The target is a NUDIX domain-containing protein from the Bacteroidota/Chlorobiota group: MKKLIDVYPYRVDGKNVEFLILKRSSKKIYAHQWRMVGGKVQENEQYWKAALRELKEEISISPIKFWTVPSLNNFYEHSSDSIHHIPAFAAQMDSNDDNISLDDEHSGYYWVKADQINEYIHWPEQRRLIKMIDDILTNQQILPEWIIDIK

The starting design is a 90-residue minibinder: NLTEEELKRLFEELVREMRANGVDPYLIRRIEETFYRALKTGSMEVAYEALDLLDEAVREHPGNKRLVAAIYEFQARALKYLERRAWNNQ

A model of the two together, with the target as the first chain:
């Protein structure tokens, strides 16, 4: 059974929140589809450490704040008869740092607002989690219990 | 949901945008030929080739935010249309 994580990189400029989405390379599964950062947890690796590793591998920059989203990406996969519970992490990126360098699995990146996400992201749980993160950032607050010390 | 005619109109608008923003005319010609071949054949492989050529236009003009946005918005709509057509033809 695979252990997976999703990372939701975002940047904040005043009240504007934008999410980073990545476009899959043409020679990979899901060619030209937009996705969030994510991947497999390695053996003997904690979920949150896998999230930071995948973020660094896929976009080459580190977050200034990192926290666990208080929900999971959950779904049933009928082809393997598997139930998936995918932890979600939110990663605040420095809005002044635009030095994104993609790995070979991605051919582009784009910053989008939550109200544009349905044009790009097909997976309903990811859409829901992006809207949850946006609501937390704009209308509520990040609780201290969610913050992961990454220094 | 887009019709084929709406997608063609959006593509022609994108071509005008690419020309106005100085995209290489030879690249634009390749994009046009490949896009219309994707529509004619219904081939997802040819569709991916057209999207790859649009990515090339982005790589050649990465600082042109208006052009990049126009290309990415078109790619997302085109892919959604082509995947829907492939589903409906099963």
């Amino acid at each position: 059974m695979k252990k997976l994580i999703d990372v939701y990189p975002y940047r904040v400029d005043g009240k504007n929140v934008e999410f980073l989405i990545l476009k899959r390379s043409s020679k990979k599964i899901y060619a030209h589809q937009w996705r969030m950062v994510g991947g497999k947890v390695q053996e003997n690796e904690q979920y949150w450490k896998a999230a930071l590793r995948e973020l660094k591998e896929e976009i080459s920059i580190s977050p200034i704040k990192f926290w666990t989203v208080p929900s999971l990406n959950n779904f049933y996969e009928h082809s393997s008869d598997s139930i998936h519970h995918i932890p979600a992490f939110a990663a605040q990126m420095d809005s002044n740092d635009d030095n994104i360098s993609l790995d070979d699995e991605h051919s582009g990146y784009y910053w989008v607002k939550a109200d544009q996400i349905n044009e790009y992201i097909h997976w309903p749980e990811q859409r829901r989690l992006i809207k949850m993160i946006d609501d937390i950032l704009t209308n509520q607050q990040i609780l201290p219990e969610w913050i992961i010390d990454i220094k | 949901n887009l019709t084929e005619e709406e997608l063609k109109r959006l593509f022609e608008e994108l071509v005008r945008e690419m020309r106005a923003n100085g995209v290489d005319p030879y690249l634009i010609r390749r994009i046009e030929e490949t896009f219309y071949r994707a529509l004619k054949t219904g081939s997802m492989e040819v569709a991916y080739e057209a999207l790859d050529l649009l990515d090339e236009a982005v790589r050649e003009h990465p600082g042109n935010k208006r052009l990049v946005a126009a290309i990415y918005e078109f790619q997302a709509r085109a892919l959604k249309y082509l995947e829907r057509r492939a589903w409906n033809n099963q």

The site combines strand residues of the target, including Lys23, His32, Gln33, Trp34 and Tyr110, with Ser26 and Ala31 in loops and Tyr120 in a helix. The binder meets it with helices 3 and 4. All structures and binding effects described here are computed, not measured. Each mutant is built on and compared with the best design so far, called the template.

## Mutant 1: positions 55 and 79

With p.Asp55Tyr and p.Leu79Ser together, predicted binding is far weaker. In the template, Asp55 forms a salt bridge with the target's Lys23, and Leu79 rests against its His32 and Gln33. The mutant gives up both a negative charge and a hydrophobic side chain, and cannot be placed reliably on the target. Either loss could be responsible.

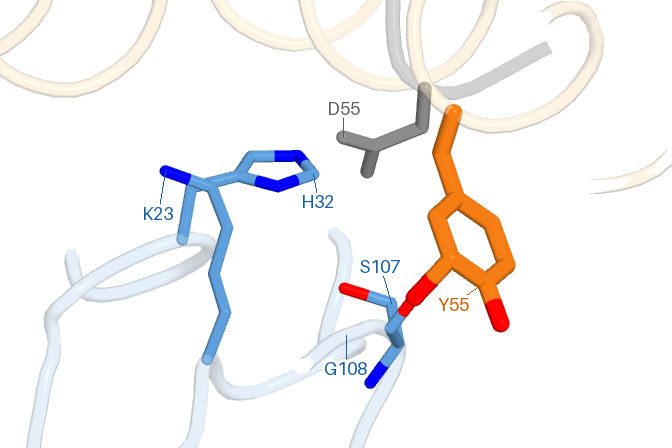
The p.Asp55Tyr substitution, with the old side chain in gray, the new one in orange, and target residues Lys23, His32, Ser107 and Gly108 in blue. The close-ups each come from a single predicted structure, whose polar contacts are dashed; the text goes by what most predictions agree on, which may be fewer bonds.

## Mutant 2: position 76

The substitution p.Ala76Val is predicted to be helpful. Both side chains lie against the target's Tyr120 from helix 4, but valine probably covers more of the aromatic ring. Although the binder's Leu79 loses touch with target Gln33, this mutant becomes the template.

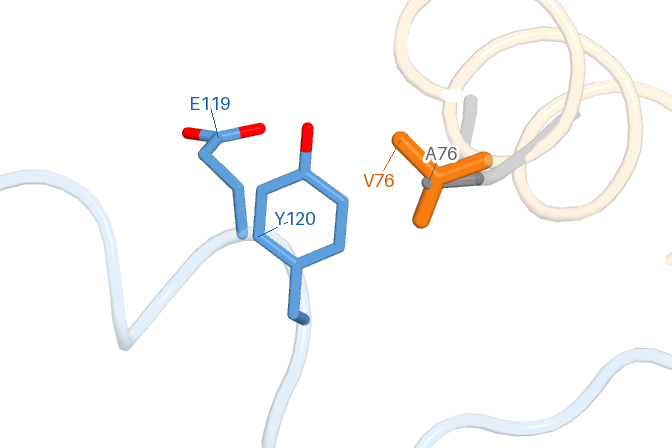
The p.Ala76Val substitution beside target Glu119 and Tyr120.

## Mutant 3: position 62

Predicted affinity increases with p.Pro62Arg. The loop proline has no lasting contact with the target, whereas the long arginine lies along Tyr109 and hydrogen-bonds to its backbone, plausibly adding an anchor.

Elsewhere, binder Tyr48 gains contact with target His32, and binder Asp55 gains a hydrogen bond to target Ser107. The apparent costs are that binder Gln75 loses its hydrogen bond to target Lys23 and binder Lys65 approaches the similarly charged target Arg11. Arg62 is carried forward.

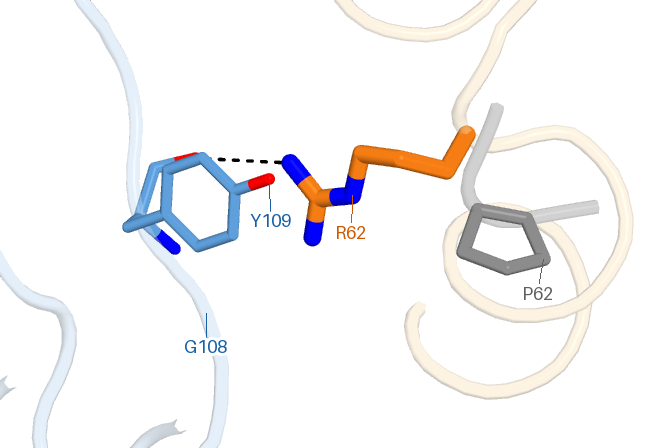
The p.Pro62Arg substitution beside target Gly108 and Tyr109.

## Mutant 4: position 51

The modelled interaction gets weaker with p.Leu51Val. Valine still meets the target's His32, but the shorter side chain may seat helix 3 differently. The binder's Tyr48 parts from Ala31, and its Asp52 and Asp55 lose their hydrogen bonds to Ser26 and Ser107, respectively. Binder Gln75 regains its bond to target Lys23, evidently without making up the difference. The template keeps Leu51.

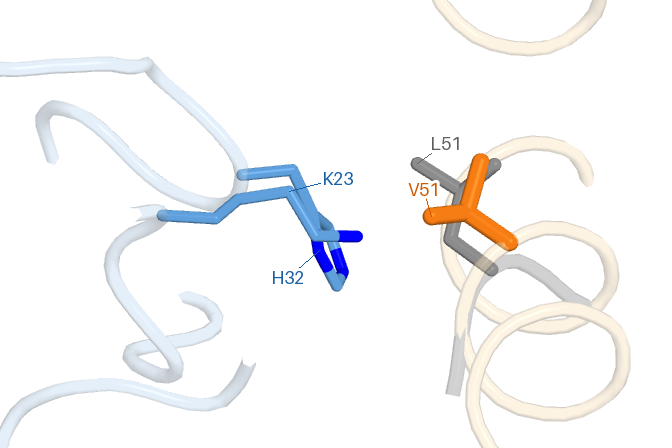
The p.Leu51Val substitution near target Lys23 and His32.

## Mutant 5: position 87

The substitution p.Trp87Glu is predicted to be harmless, though no improvement. Neither residue, near the end of helix 4, makes sustained contact with the target, which may be why so different a side chain is tolerated. The template is unchanged.

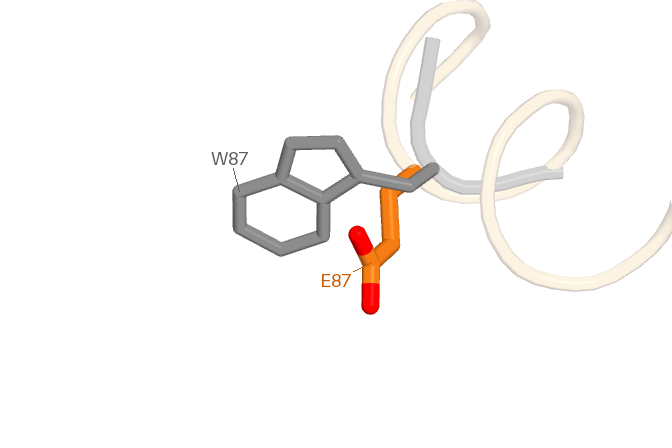
The p.Trp87Glu substitution, with no target residue near enough to be drawn.

## Mutant 6: positions 28 and 51

Combining p.Ile28Val with p.Leu51Phe makes predicted binding stronger. Position 28, in helix 2, stays out of contact with the target. At position 51, phenylalanine takes over from leucine against the target's His32, offering a broad aromatic face to the histidine ring. The binder's Glu83 also recovers the hydrogen bond to target Gln33 seen in the starting design.

Phe51 is the likelier contributor, but an indirect effect of Val28 cannot be excluded. Both enter the template.

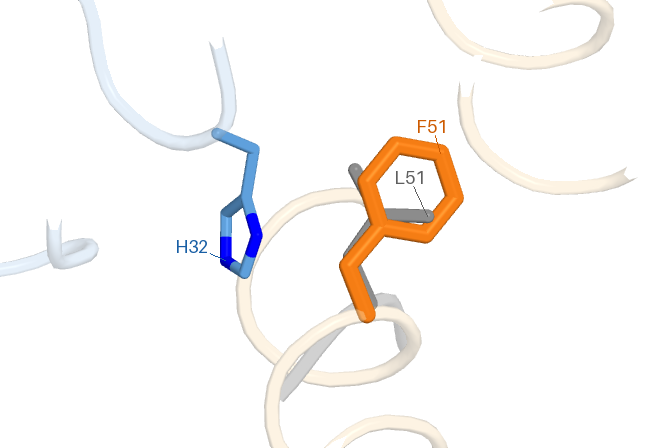
The p.Leu51Phe substitution beside target His32.

## Mutant 7: positions 51 and 62

Predicted affinity decreases sharply with the paired reversions p.Phe51Leu and p.Arg62Pro. Leucine still touches the target's His32, but proline supplies neither the packing nor the backbone hydrogen bond at Tyr109. The binder's Tyr72 also leaves target Lys23, while its Gln75 bonds to that lysine again. The result supports Phe51 and Arg62 as a pair without separating their contributions, and both stay.

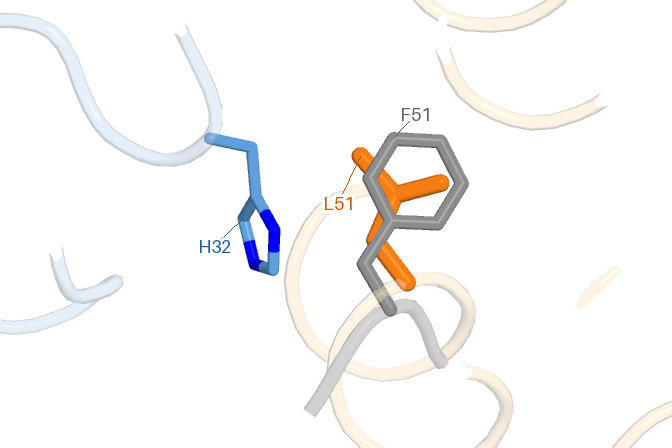
The p.Phe51Leu substitution beside target His32.

## Mutant 8: position 77

With p.Arg77Lys, predicted binding is essentially unchanged. The arginine in helix 4 only grazes the target's Glu119, and lysine keeps the charge but makes no persistent contact. So marginal an interaction appears to count for little, and the template retains Arg77.

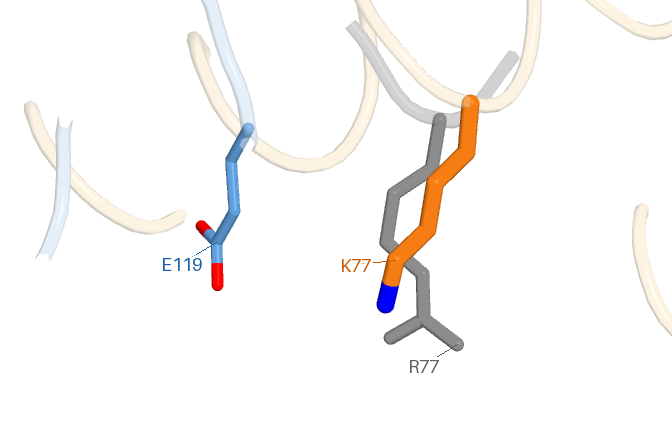
The p.Arg77Lys substitution near target Glu119.

## Mutant 9: position 69

The substitution p.Ala69Leu is predicted to be harmful. Alanine in helix 4 just brushes the target's Tyr110, while leucine presses against it. The added contact does not explain the result, although the larger side chain may crowd a close fit. Ala69 stays.

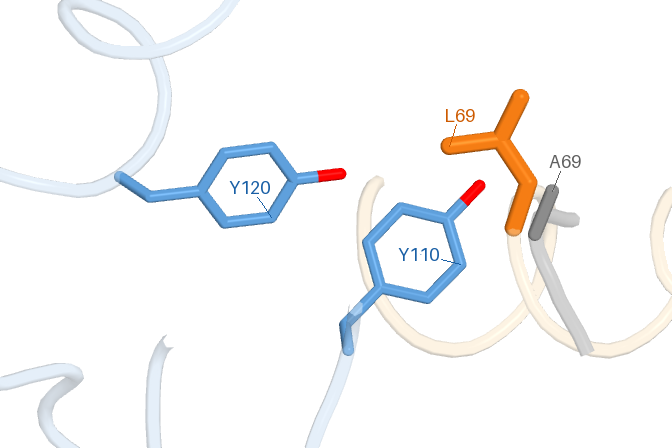
The p.Ala69Leu substitution near target Tyr110 and Tyr120.

## Mutant 10: position 83

Predicted affinity holds about level with p.Glu83Asp. Glutamate hydrogen-bonds to the target's Gln33, and aspartate, one methylene shorter, no longer does. The bond seems dispensable, perhaps because water can satisfy these polar groups about as well. The template keeps Glu83.

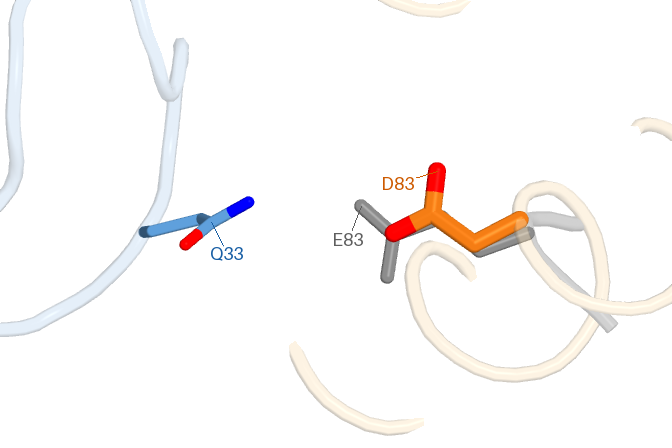
The p.Glu83Asp substitution near target Gln33.

## Mutant 11: position 52

The modelled interaction is about as strong with p.Asp52Ala as without it. Aspartate hydrogen-bonds to the target's Ser26 and His32, which alanine only skims. New contacts may compensate: the backbone of binder Tyr48 bonds to Ser26, binder Asp55 settles against target Ser107, and binder Arg59 bonds to that serine's backbone. With no net gain, Asp52 is retained.

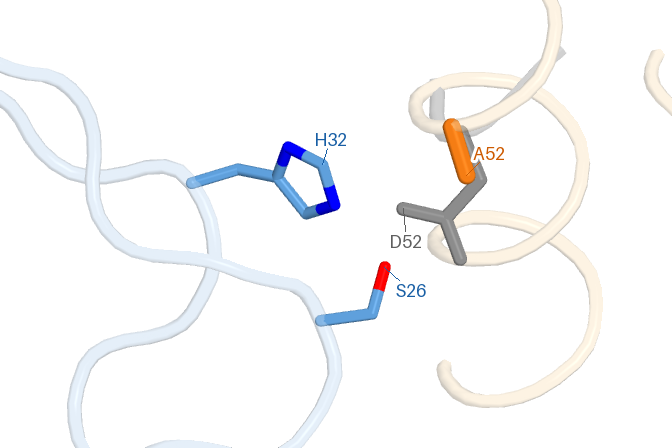
The p.Asp52Ala substitution beside target Ser26 and His32.

## Mutant 12: position 51

Predicted binding is weaker with p.Phe51Thr. Threonine still touches the target's His32, but it is smaller and more polar, and the surrounding interface loosens. Binder Asp55 loses its hydrogen bond to Ser107, binder Tyr72 leaves Lys23, and binder Leu79 leaves His32. Together with the valine mutant, this suggests that bulk here supports neighbouring contacts. Phe51 remains.

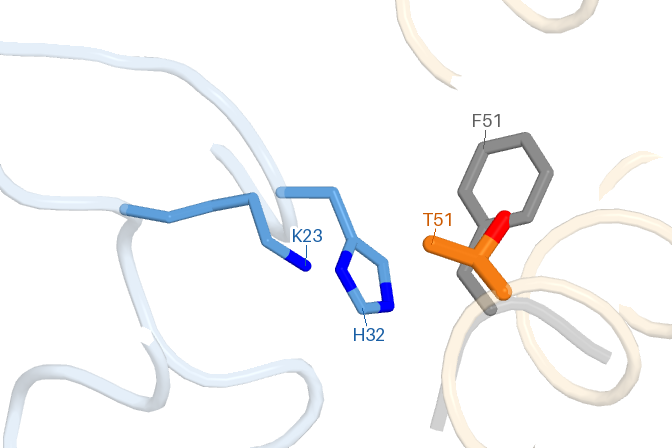
The p.Phe51Thr substitution near target Lys23 and His32.

## Mutant 13: position 51

The modelled interaction gets much weaker with p.Phe51Lys. The ring that lies against the target's His32 gives way to a flexible, charged chain, and no dependable binding arrangement emerges. A positive charge is probably costly to bury here, especially near the target's Lys23. The template is unchanged.

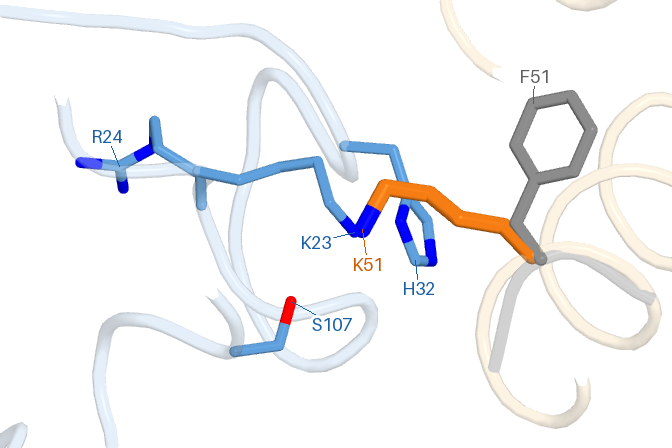
The p.Phe51Lys mutant laid onto the template's pose, with target Lys23, Arg24, His32 and Ser107.

## Mutant 14: positions 73 and 79

Together, p.Glu73Trp and p.Leu79Ala decrease predicted affinity. Glu73 lightly touches the target's Tyr110 and Tyr120, and tryptophan, for all its size, only brushes Tyr120. Alanine gives up the contact of Leu79 with target His32, and binder Glu83 loses its hydrogen bond to Gln33. Shortening Leu79 is a plausible cause, but this pair cannot establish it. Neither substitution is kept.

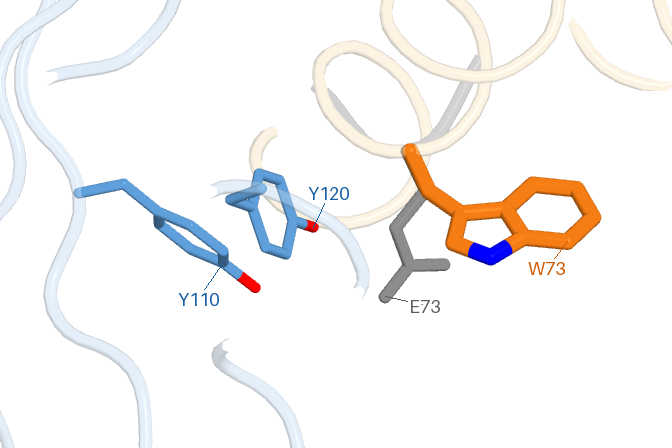
The p.Glu73Trp substitution near target Tyr110 and Tyr120.

## Mutant 15: position 79

On its own, p.Leu79Val is predicted to be harmful. Valine is hydrophobic too, but it fails to maintain leucine's contact with the target's His32. Reach therefore seems to matter here, consistent with the earlier pairs containing serine or alanine at this position. Leu79 stays.

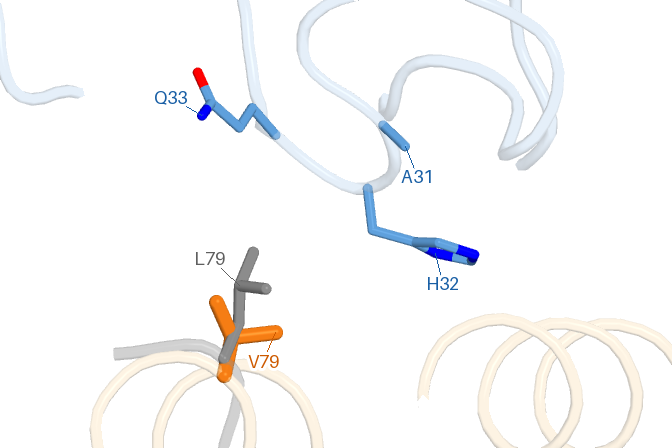
The p.Leu79Val substitution near target Ala31, His32 and Gln33.

## Mutant 16: position 55

Predicted affinity falls steeply with p.Asp55Asn. The template's aspartate pairs with the target's Lys23 and hydrogen-bonds to its Ser107, whereas the mutant has no reliably modelled position on the target. Asparagine is nearly the same size and can still form hydrogen bonds, so the missing negative charge is the likely cause. That loss may also account for mutant 1. Asp55 is retained.

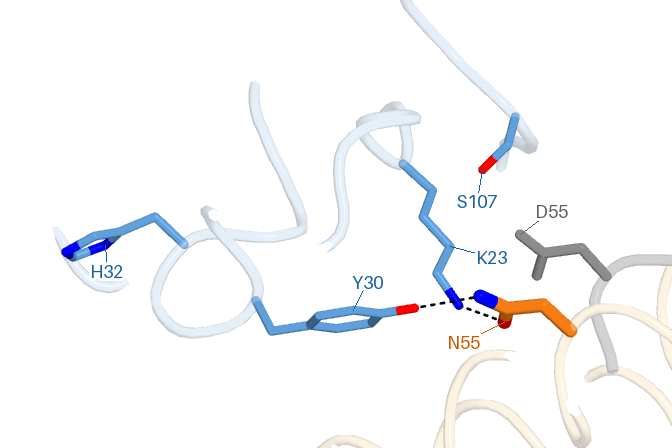
The p.Asp55Asn substitution with target Lys23, Tyr30, His32 and Ser107.

## Mutant 17: position 48

With p.Tyr48Lys, predicted binding is far weaker. Tyrosine in helix 3 lies against the target's Ala31 and His32. Lysine instead hydrogen-bonds to the backbone of the target's Ser26 and runs along its Lys27, Lys28 and Ile29. These contacts apparently cannot replace the aromatic packing, and they bring a positive charge close to other lysines. The template keeps Tyr48.

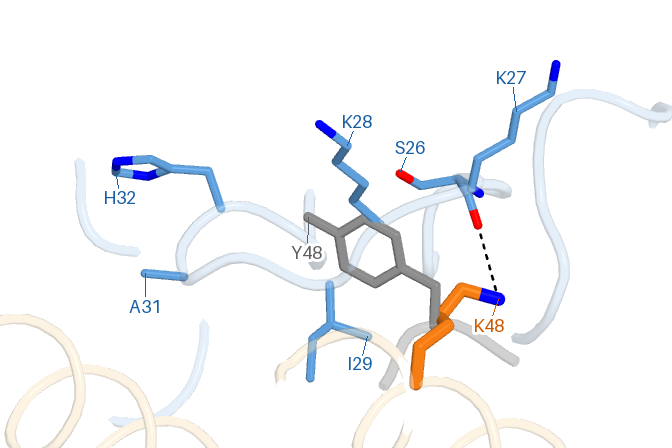
The p.Tyr48Lys substitution with target Ser26, Lys27, Lys28, Ile29, Ala31 and His32.

## The resulting design and its interface

The best design is mutant 6, which carries p.Ile28Val, p.Leu51Phe, p.Pro62Arg and p.Ala76Val. Its interface is modelled with confidence, and its predicted binding is far stronger than that of the starting design.

Its sequence is: NLTEEELKRLFEELVREMRANGVDPYLVRRIEETFYRALKTGSMEVAYEAFDLLDEAVREHRGNKRLVAAIYEFQVRALKYLERRAWNNQ

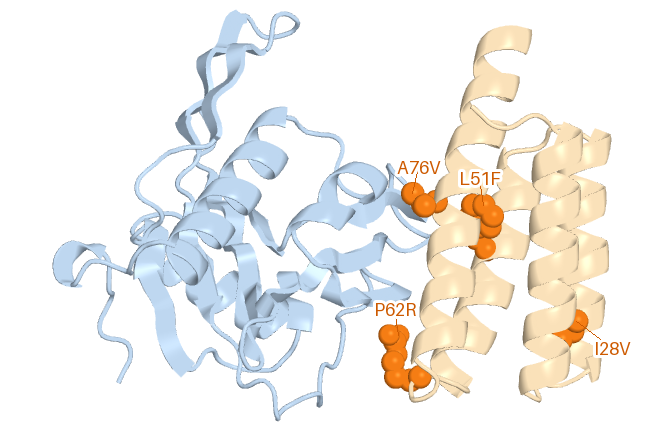
The whole final complex, with the target in pale blue, the binder in pale orange, and side chains that differ from the start as orange spheres.

The predictions favor a binder that surrounds the target's His32 with large aromatic or hydrophobic side chains: tyrosine at 48, phenylalanine or leucine at 51, and leucine at 79. Beside this cluster they favor a negative charge at 55, facing the target's Lys23 and Ser107. Arginine at 62 extends the interface to target Tyr109, and valine at 76 suits target Tyr120 better than alanine does. Binder Tyr72 lies against Lys23, Trp34 and Tyr110, although no mutant tests it directly.

The hydrogen bonds of binder Asp52 and Glu83 each appear dispensable, and positions 77 and 87 tolerate the substitutions tried. The changes to avoid, on these predictions, are removing the charge at 55, placing lysine at 48 or 51, using short side chains at 51 or 79, and enlarging Ala69 to leucine.